# Fitting a minibinder to the loops of a RES domain protein

How does a helical binder grip a surface made mostly of loops, where exposed backbone groups, nonpolar side chains and positive charges lie close together? Covering the nonpolar parts can be favorable, but burying a polar group takes away its contact with water. This site on a RES domain-containing protein from Pseudomonadota poses that problem to an 80-residue minibinder, which faces it mainly with two helices.

Target sequence: MPSVYRIASTSPSYAYDDLTGKGAELTGGRWNRKGVPVIYTASSIALAALETIVHTDTGAWPLNRYVLEIAITDDLWAAAESPSLITLPPVWDAQPAPKETLDFGDAWLASRRSLLLKVPSVVVPLETNILINPRHPDAGLIRIINTTKFVYDSRIRP

Starting binder sequence: NFFNLSDAGGEGMSELLEELKNFILRLVREDVQDAKKRIKNGQTLDLSFFEKQIRHQFKEYGYDPDKARDEIKDLLKQLQ

Predicted structure:
Amino acid sequence: MPSVYRIASTSPSYAYDDLTGKGAELTGGRWNRKGVPVIYTASSIALAALETIVHTDTGAWPLNRYVLEIAITDDLWAAAESPSLITLPPVWDAQPAPKETLDFGDAWLASRRSLLLKVPSVVVPLETNILINPRHPDAGLIRIINTTKFVYDSRIRP
Amino acid sequence: NFFNLSDAGGEGMSELLEELKNFILRLVREDVQDAKKRIKNGQTLDLSFFEKQIRHQFKEYGYDPDKARDEIKDLLKQLQ
Repeated sequence: MPSVYRIASTSPSYAYDDLTGKGAELTGGRWNRKGVPVIYTASSIALAALETIVHTDTGAWPLNRYVLEIAITDDLWAAAESPSLITLPPVWDAQPAPKETLDFGDAWLASRRSLLLKVPSVVVPLETNILINPRHPDAGLIRIINTTKFVYDSRIRP
Repeated sequence: NFFNLSDAGGEGMSELLEELKNFILRLVREDVQDAKKRIKNGQTLDLSFFEKQIRHQFKEYGYDPDKARDEIKDLLKQLQ
């Protein structure tokens, strides 16, 4: 039973353990426009932490962070959509996020054709981000199995 | 901005800012309690860096940390 990892925070609009995709719905991301809910996860805690670091402005590392471990059944994992490098949108790794990844992600979410979408991490392209569609019929089958307060080591430079 | 405070009236604005401050302080207290546990378990804490993290938390929600200086100071005393 594989696990995927998310570093999450609590805000006035949602708790850190929200599985409705509200955070990404409010802000948008690389694969979703504002107004479209999705859950972003990483294949490892280290990847999730590094992705947070590259998006943090100067100053100090954030507080109010929790690592969520989300368990995925073997059947749901095997059913995940995994576009090849050939079928990924061109310039998928562009900064800022290109229309092509936004269009791809929005279409995948609207279609509800799979619960999971496995894509390369822009930060570490040899590793995987796993997007979870909270509006997919199987969304109720994922479970948070562990939650731990996450604190960045002070030796990690901002 | 996480809160759009420009839509509140003068007295309503003051109440919204106080509610926001109290919300942020509630979140920060969780991190202070976690820091206490780590210190009790023998871990060291860079207090200067931790203060910067607290101030960043206020800025993340659009609240001026200088307007919570006394509350931040009281929280940091718990770690000494």

All structures and outcomes here are computed rather than measured, with each effect drawn from a comparison of predicted interfaces. Each candidate makes one substitution in the parent, the best binder so far, and only an improvement is carried forward.

## p.Asp34Glu

Binder Asp34, in helix 1, rests against target Lys149. If p.Asp34Glu is made, does binding suffer?

Prediction: No, it holds steady. Glu34 meets the same lysine and keeps the negative charge, so the position seems to have room for a longer acid. The parent stays unchanged.

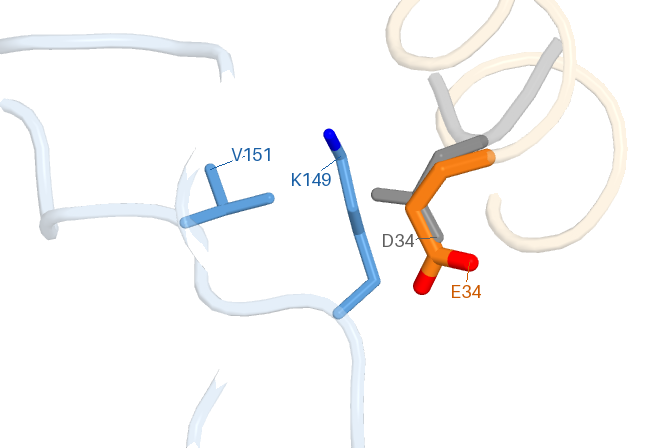
The p.Asp34Glu substitution beside target Lys149 and Val151, with the old side chain gray, the new one orange and target residues blue. Only one of the repeated predictions is pictured each time, with dashes for its possible hydrogen bonds; the text follows the consensus of the predictions, so the two can differ.

## p.Phe23His

Binder Phe23, in helix 1, covers target Ser11 and Pro12. Consider p.Phe23His: does it raise, lower or preserve binding?

Prediction: It lowers binding. His23 touches only Pro12, while binder Phe49 leaves target Ala60 and binder Tyr61 loses its hydrogen bond to target Asn64. The smaller, more polar ring probably covers this loop less well. Phe23 stays.

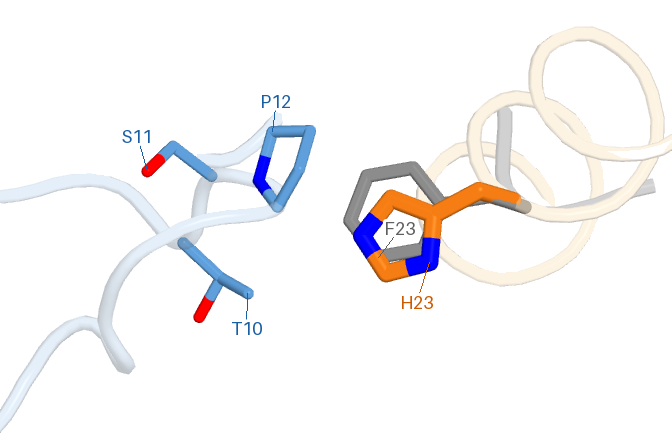
The p.Phe23His substitution with target Thr10, Ser11 and Pro12.

## p.Gln57Thr

Binder Gln57, in helix 2, only grazes target Leu63 and Asn64. Would the p.Gln57Thr candidate bind better or worse than the parent?

Prediction: Better. Thr57 hydrogen-bonds to the Leu63 backbone, and binder Gln53, His56 and Glu60 gain contacts with target Trp61, Ala60 and Pro62, respectively, although binder Phe49 leaves Ala60. A short side chain with a hydroxyl may let the helix settle against the loop. This candidate becomes the parent.

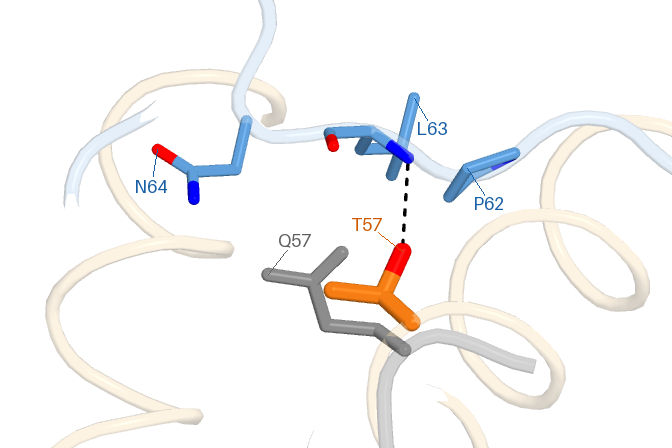
The p.Gln57Thr substitution with target Pro62, Leu63 and Asn64.

## p.Asp31Glu

Binder Asp31, in helix 1, contacts target Leu63 and Lys149, forms a salt bridge with that lysine and hydrogen-bonds to the target's Asn64 backbone. What does p.Asp31Glu do to affinity?

Prediction: It lowers affinity sharply. Glu31 makes all the same contacts, so they do not explain the loss. The extra methylene may strain an arrangement that fits aspartate. Asp31 stays.

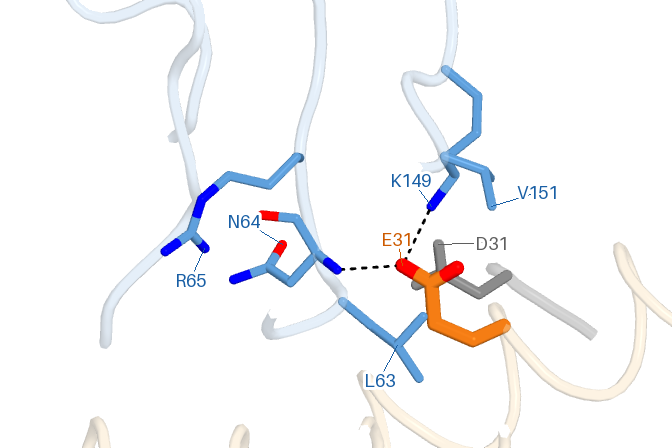
The p.Asp31Glu substitution with target Leu63, Asn64, Arg65, Lys149 and Val151.

## p.Asp31Lys

Binder Asp31 still links target Lys149 and the Asn64 backbone, beside Leu63. If p.Asp31Lys reverses its charge, does binding suffer?

Prediction: Yes, severely. The candidate cannot be placed reliably on the target, so its contacts are unknown. A lysine would plausibly repel Lys149, and its side chain cannot accept a backbone hydrogen bond. The parent keeps Asp31.

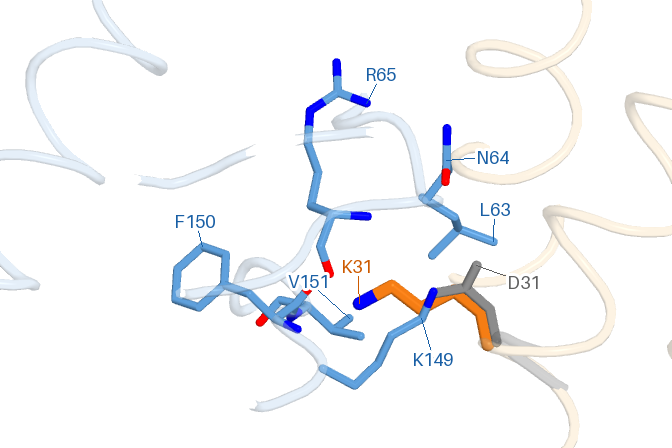
The p.Asp31Lys candidate laid onto the parent's pose, near target Leu63, Asn64, Arg65 and Lys149.

## p.Glu60Ser

Binder Glu60, in helix 2, lies against target Pro62 and forms a salt bridge with target Arg65. Consider p.Glu60Ser: does it raise, lower or preserve binding?

Prediction: It lowers binding. Ser60 has no consistent partner on the target, probably because it is short and uncharged. New contacts from binder Asp46 to target Ser154 and binder Ile54 to target Leu63 do not appear to compensate. Glu60 stays.

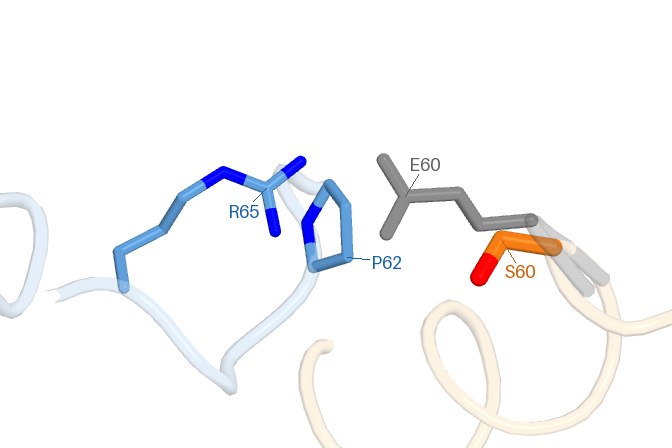
The p.Glu60Ser substitution with target Pro62 and Arg65.

## p.Gln53Leu

Binder Gln53, in helix 2, touches target Trp61 and Leu63 and hydrogen-bonds to the Trp61 backbone. Would the p.Gln53Leu candidate bind better or worse than the parent?

Prediction: Neither; it binds about the same. Leu53 gives up the hydrogen bond but still touches both residues. Nonpolar contact, with no amide to pull out of water, may balance the loss. The parent keeps Gln53.

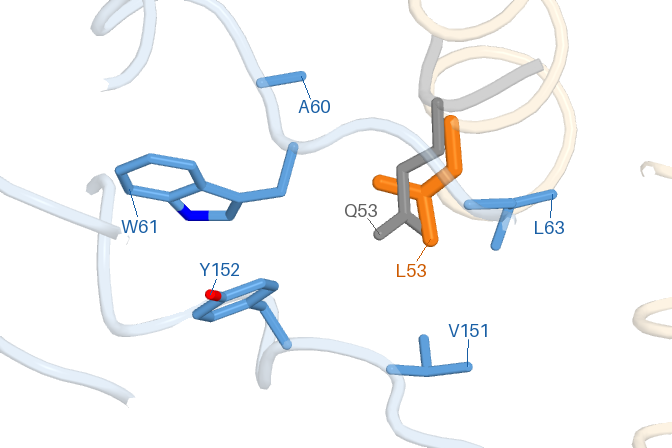
The p.Gln53Leu substitution with target Ala60, Trp61, Leu63, Val151 and Tyr152.

## p.His56Ser

Binder His56, in helix 2, hydrogen-bonds to target Thr58 and lies across target Thr58, Ala60, Trp61 and Pro62. What does p.His56Ser do to affinity?

Prediction: It raises affinity. Ser56 touches just Ala60 and Pro62 and hydrogen-bonds to the Ala60 backbone, while binder Gln53 loses its packing against Trp61. A compact link to the backbone seems to suit this loop better than a broad ring does. Ser56 joins Thr57 in the new parent.

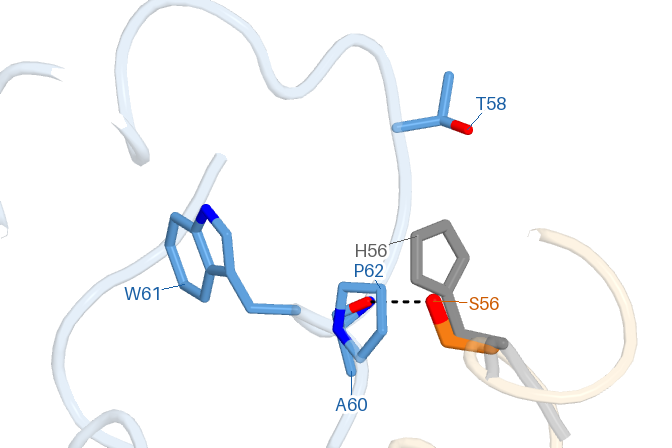
The p.His56Ser substitution with target Thr58, Ala60, Trp61 and Pro62.

## p.Asp31Glu alongside Ser56

In this parent, binder Asp31 retains its contacts with target Leu63, Lys149 and the Asn64 backbone. If p.Asp31Glu is made here, does binding suffer?

Prediction: Yes, and again by a wide margin. Glu31 keeps those interactions, and binder Asp34 trades its packing against Lys149 for a salt bridge. The contacts offer no clear cause, but the repeat suggests that side-chain length matters as well as charge. Asp31 stays.

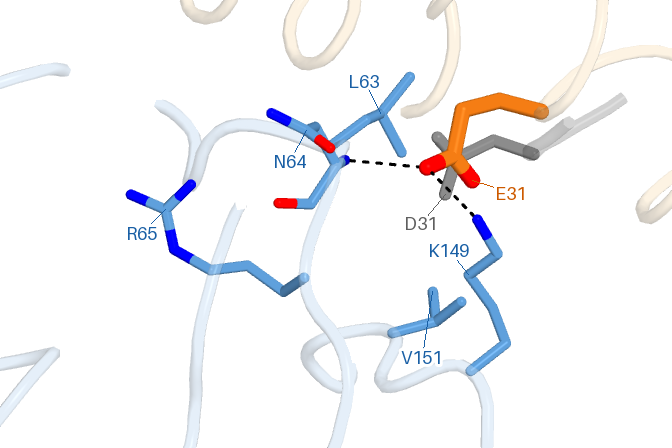
The p.Asp31Glu substitution with target Leu63, Asn64, Arg65, Lys149 and Val151.

## p.Phe3Leu

Binder Phe3, in the N-terminal loop, leans on target Pro12. Consider p.Phe3Leu: does it raise, lower or preserve binding?

Prediction: It preserves binding. Leu3 makes no lasting contact with the target, which suggests that the ring adds little, perhaps because binder Phe23 also covers the proline. The parent is unchanged.

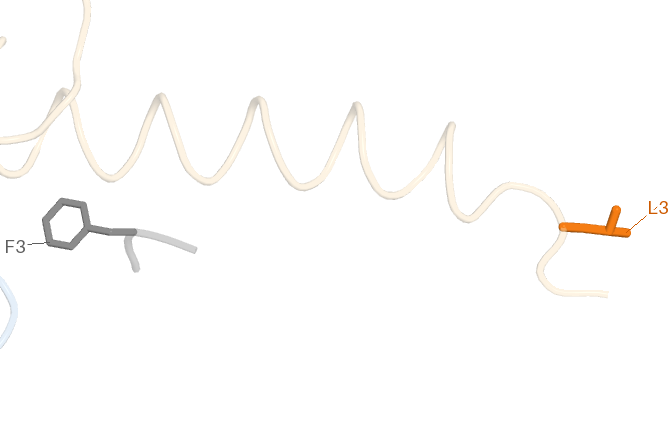
The p.Phe3Leu substitution, with the parent laid onto the new pose and no target residue close enough to draw.

## p.Thr57Leu

Binder Thr57 hydrogen-bonds from helix 2 to the backbone of target Leu63. Would the p.Thr57Leu candidate bind better or worse than the parent?

Prediction: Worse. Leu57 touches target Asn64 but has no hydroxyl for the backbone bond. Binder Ser56 and Glu60 both lose contact with target Pro62, and binder Tyr61 loses its bond to Asn64. Like glutamine, leucine may be too large for a close fit here. Thr57 stays.

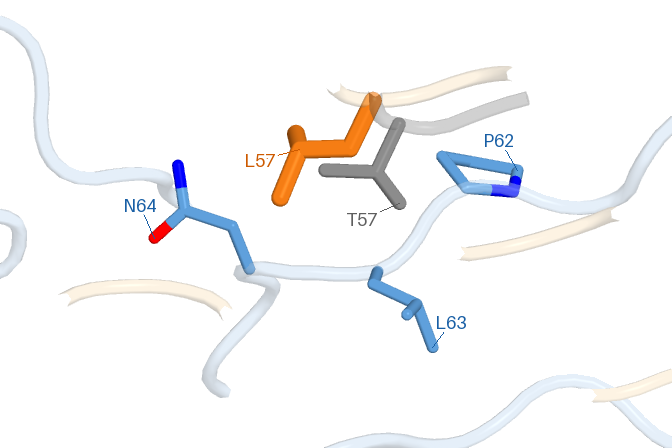
The p.Thr57Leu substitution with target Pro62, Leu63 and Asn64.

## p.Asp34Gln

Binder Asp34 sits in helix 1 against target Lys149. What does p.Asp34Gln do to affinity?

Prediction: It lowers affinity. Gln34 still touches the lysine, and target Arg157 even gains a salt bridge with binder Asp46 and a contact with binder Phe49. Since the similarly sized glutamate is tolerated, the likely cause is the loss of negative charge near Lys149. Asp34 stays.

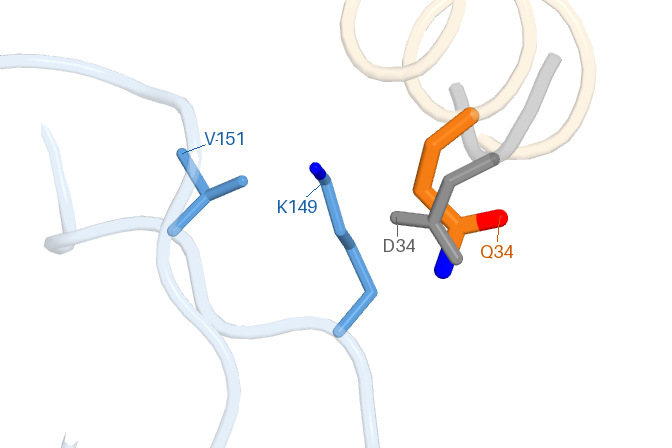
The p.Asp34Gln substitution with target Lys149 and Val151.

## p.Lys52Glu

Binder Lys52, in helix 2, just brushes target Ala60. If p.Lys52Glu is made, does binding suffer?

Prediction: No, it holds steady. Glu52 forms a salt bridge with target Arg157, but a pair at the rim of the interface may gain little over contact with water. The substitution is not carried forward.

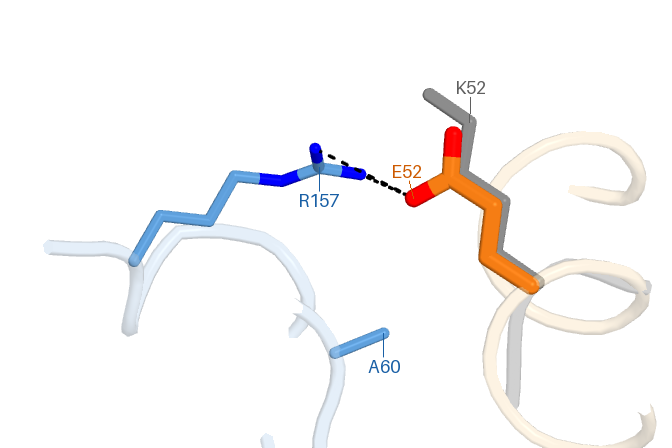
The p.Lys52Glu substitution with target Ala60 and Arg157.

## p.Tyr61Phe

Binder Tyr61, in helix 2, hydrogen-bonds to target Asn64 and to the backbone of target Thr10. Consider p.Tyr61Phe: does it raise, lower or preserve binding?

Prediction: It raises binding. Both hydrogen bonds go with the hydroxyl, and Phe61 rests on target Pro12. Those bonds may not repay the cost of burying the hydroxyl, whereas a plain aromatic ring pairs well with proline. Phe61 joins Ser56 and Thr57 in the new parent.

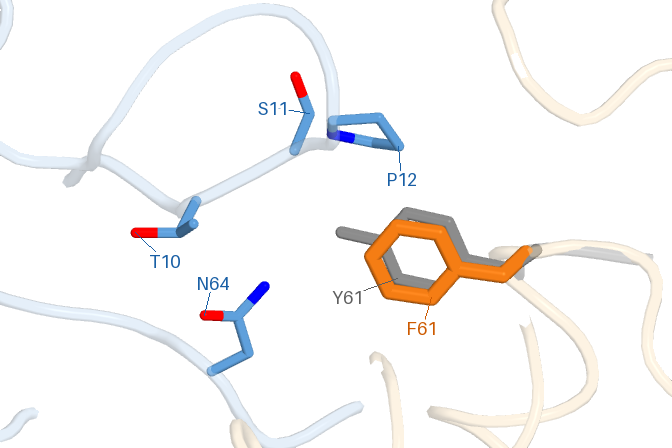
The p.Tyr61Phe substitution with target Thr10, Ser11, Pro12 and Asn64.

## p.Ile54Glu

Binder Ile54, in helix 2, has only glancing contact with target Leu63. Would the p.Ile54Glu candidate bind better or worse than the parent?

Prediction: Far worse. Glu54 presses against Leu63. Despite some added contacts elsewhere, binder Asp31 loses its bond to the target's Asn64 backbone and its packing against target Lys149, and binder Ser56 loses packing against target Ala60. A charge beside the nonpolar leucine is probably costly to bury and may disturb Asp31. Ile54 stays.

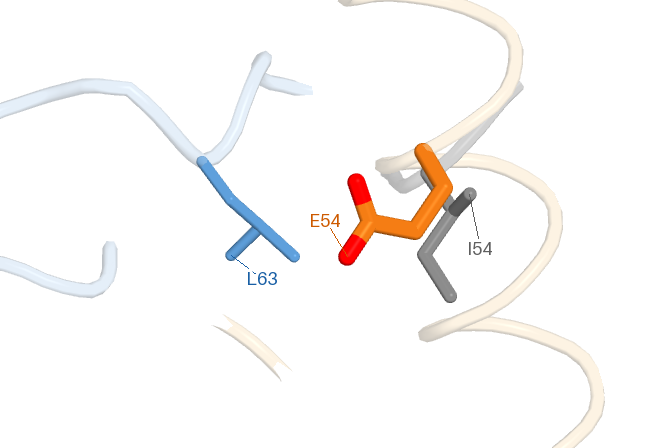
The p.Ile54Glu substitution with target Leu63.

## p.Ile54Ser

Binder Ile54 remains just within reach of target Leu63. What does p.Ile54Ser do to affinity?

Prediction: Nothing meaningful. Ser54 also skims Leu63. Binder Val28 gains contact with that leucine and binder Phe61 with target Ser11, while binder Phe2 leaves target Pro12. Tolerance of serine suggests that glutamate's penalty comes from its charge or length rather than from losing isoleucine. The parent keeps Ile54.

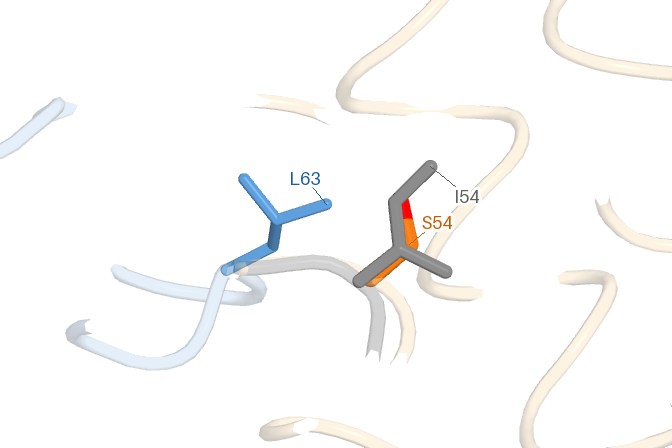
The p.Ile54Ser substitution with target Leu63.

## p.Asp46Ser

Binder Asp46, in the loop between the helices, scarcely reaches target Ser154. If p.Asp46Ser is made, does binding suffer?

Prediction: No, it stays about level. Ser46 finds no regular partner on the target, and such a marginal contact probably leaves little to lose. The parent is unchanged.

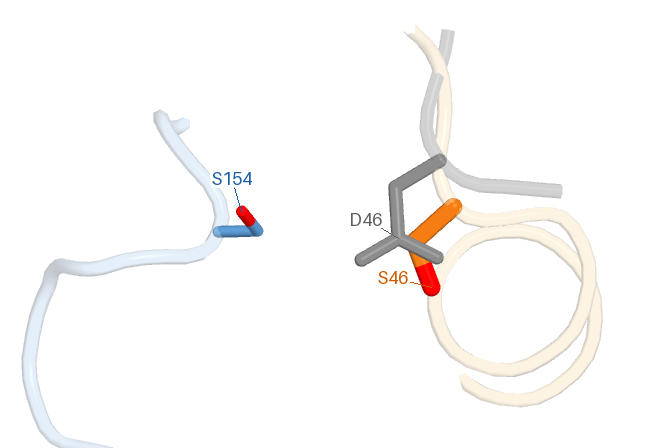
The p.Asp46Ser substitution with target Ser154.

## p.Phe2Thr

Binder Phe2, in the N-terminal loop, lies against target Pro12. Consider p.Phe2Thr: does it raise, lower or preserve binding?

Prediction: It preserves binding. Thr2 does not hold a contact with the target, so this ring, like its neighbor at position 3, appears individually dispensable. The parent keeps Phe2.

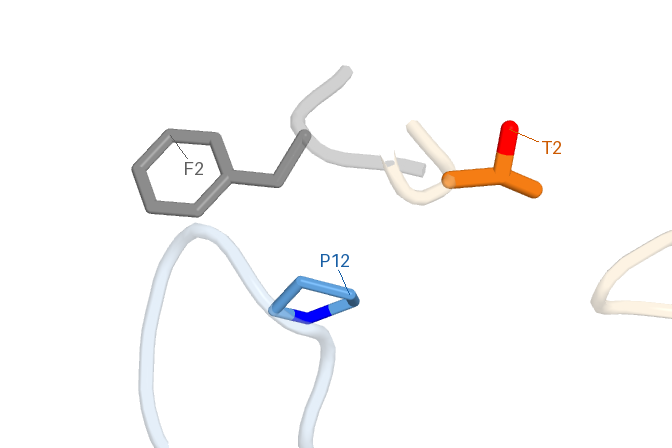
The p.Phe2Thr substitution near target Pro12, with the parent laid onto the new pose.

## p.Ser56Pro

Binder Ser56, in helix 2, touches target Ala60 and Pro62 and hydrogen-bonds to the Ala60 backbone. Would the p.Ser56Pro candidate bind better or worse than the parent?

Prediction: Worse. Pro56 touches both residues but loses the hydrogen bond, and it may also distort the helix. Binder Glu30, Arg38 and Asp46 gain hydrogen bonds to target Tyr66, the Lys149 backbone and Ser154, respectively, apparently without making up the difference. Ser56 stays.

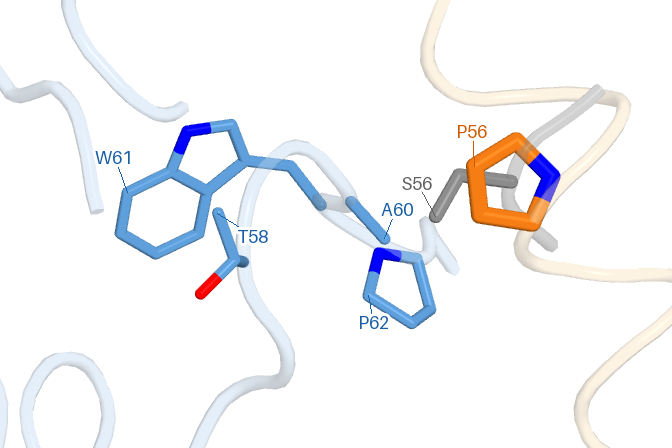
The p.Ser56Pro substitution with target Thr58, Ala60, Trp61 and Pro62.

## The resulting binder

The best design carries p.Gln57Thr, p.His56Ser and p.Tyr61Phe, all in helix 2. It is predicted to bind far better than the starting binder, and its interface is modelled with confidence.

Final binder sequence: NFFNLSDAGGEGMSELLEELKNFILRLVREDVQDAKKRIKNGQTLDLSFFEKQIRSTFKEFGYDPDKARDEIKDLLKQLQ

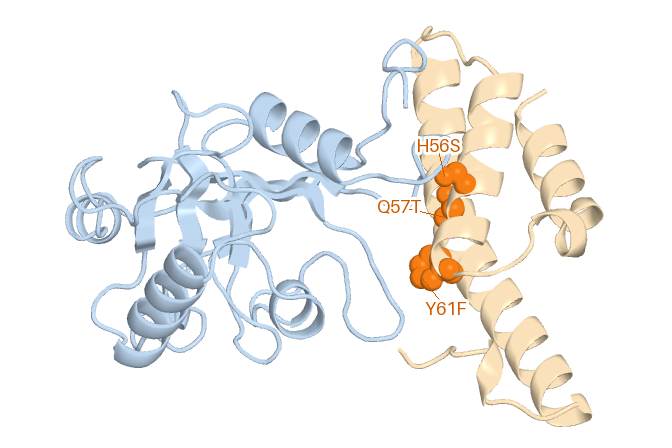
The whole final complex, with the target pale blue, the binder pale orange and the side chains that differ from the start as orange spheres.

## What does this target want from a binder?

Along the target loop from Ala60 to Leu63, the predictions favor short hydroxyl side chains that bond to the backbone, namely binder Ser56 and Thr57. Histidine or proline at 56 and glutamine or leucine at 57 do less well. Around target Pro12, they favor phenylalanine at binder positions 23 and 61 over the more polar rings tried there.

They also favor acids facing target Lys149 and Arg65. Binder position 31 calls for aspartate, with even glutamate carrying a large predicted penalty. Position 34 accepts either acid, and position 60 prefers glutamate to serine.

Binder positions 2, 3, 46, 52 and 53 each tolerate the one substitution tried, and position 54 tolerates serine. The predictions argue against lengthening binder Asp31 or reversing its charge, removing the acid at 34 or 60, and placing glutamate at 54 beside target Leu63. Overall, they favor side chains of the right size and polarity for each spot over simply adding contacts.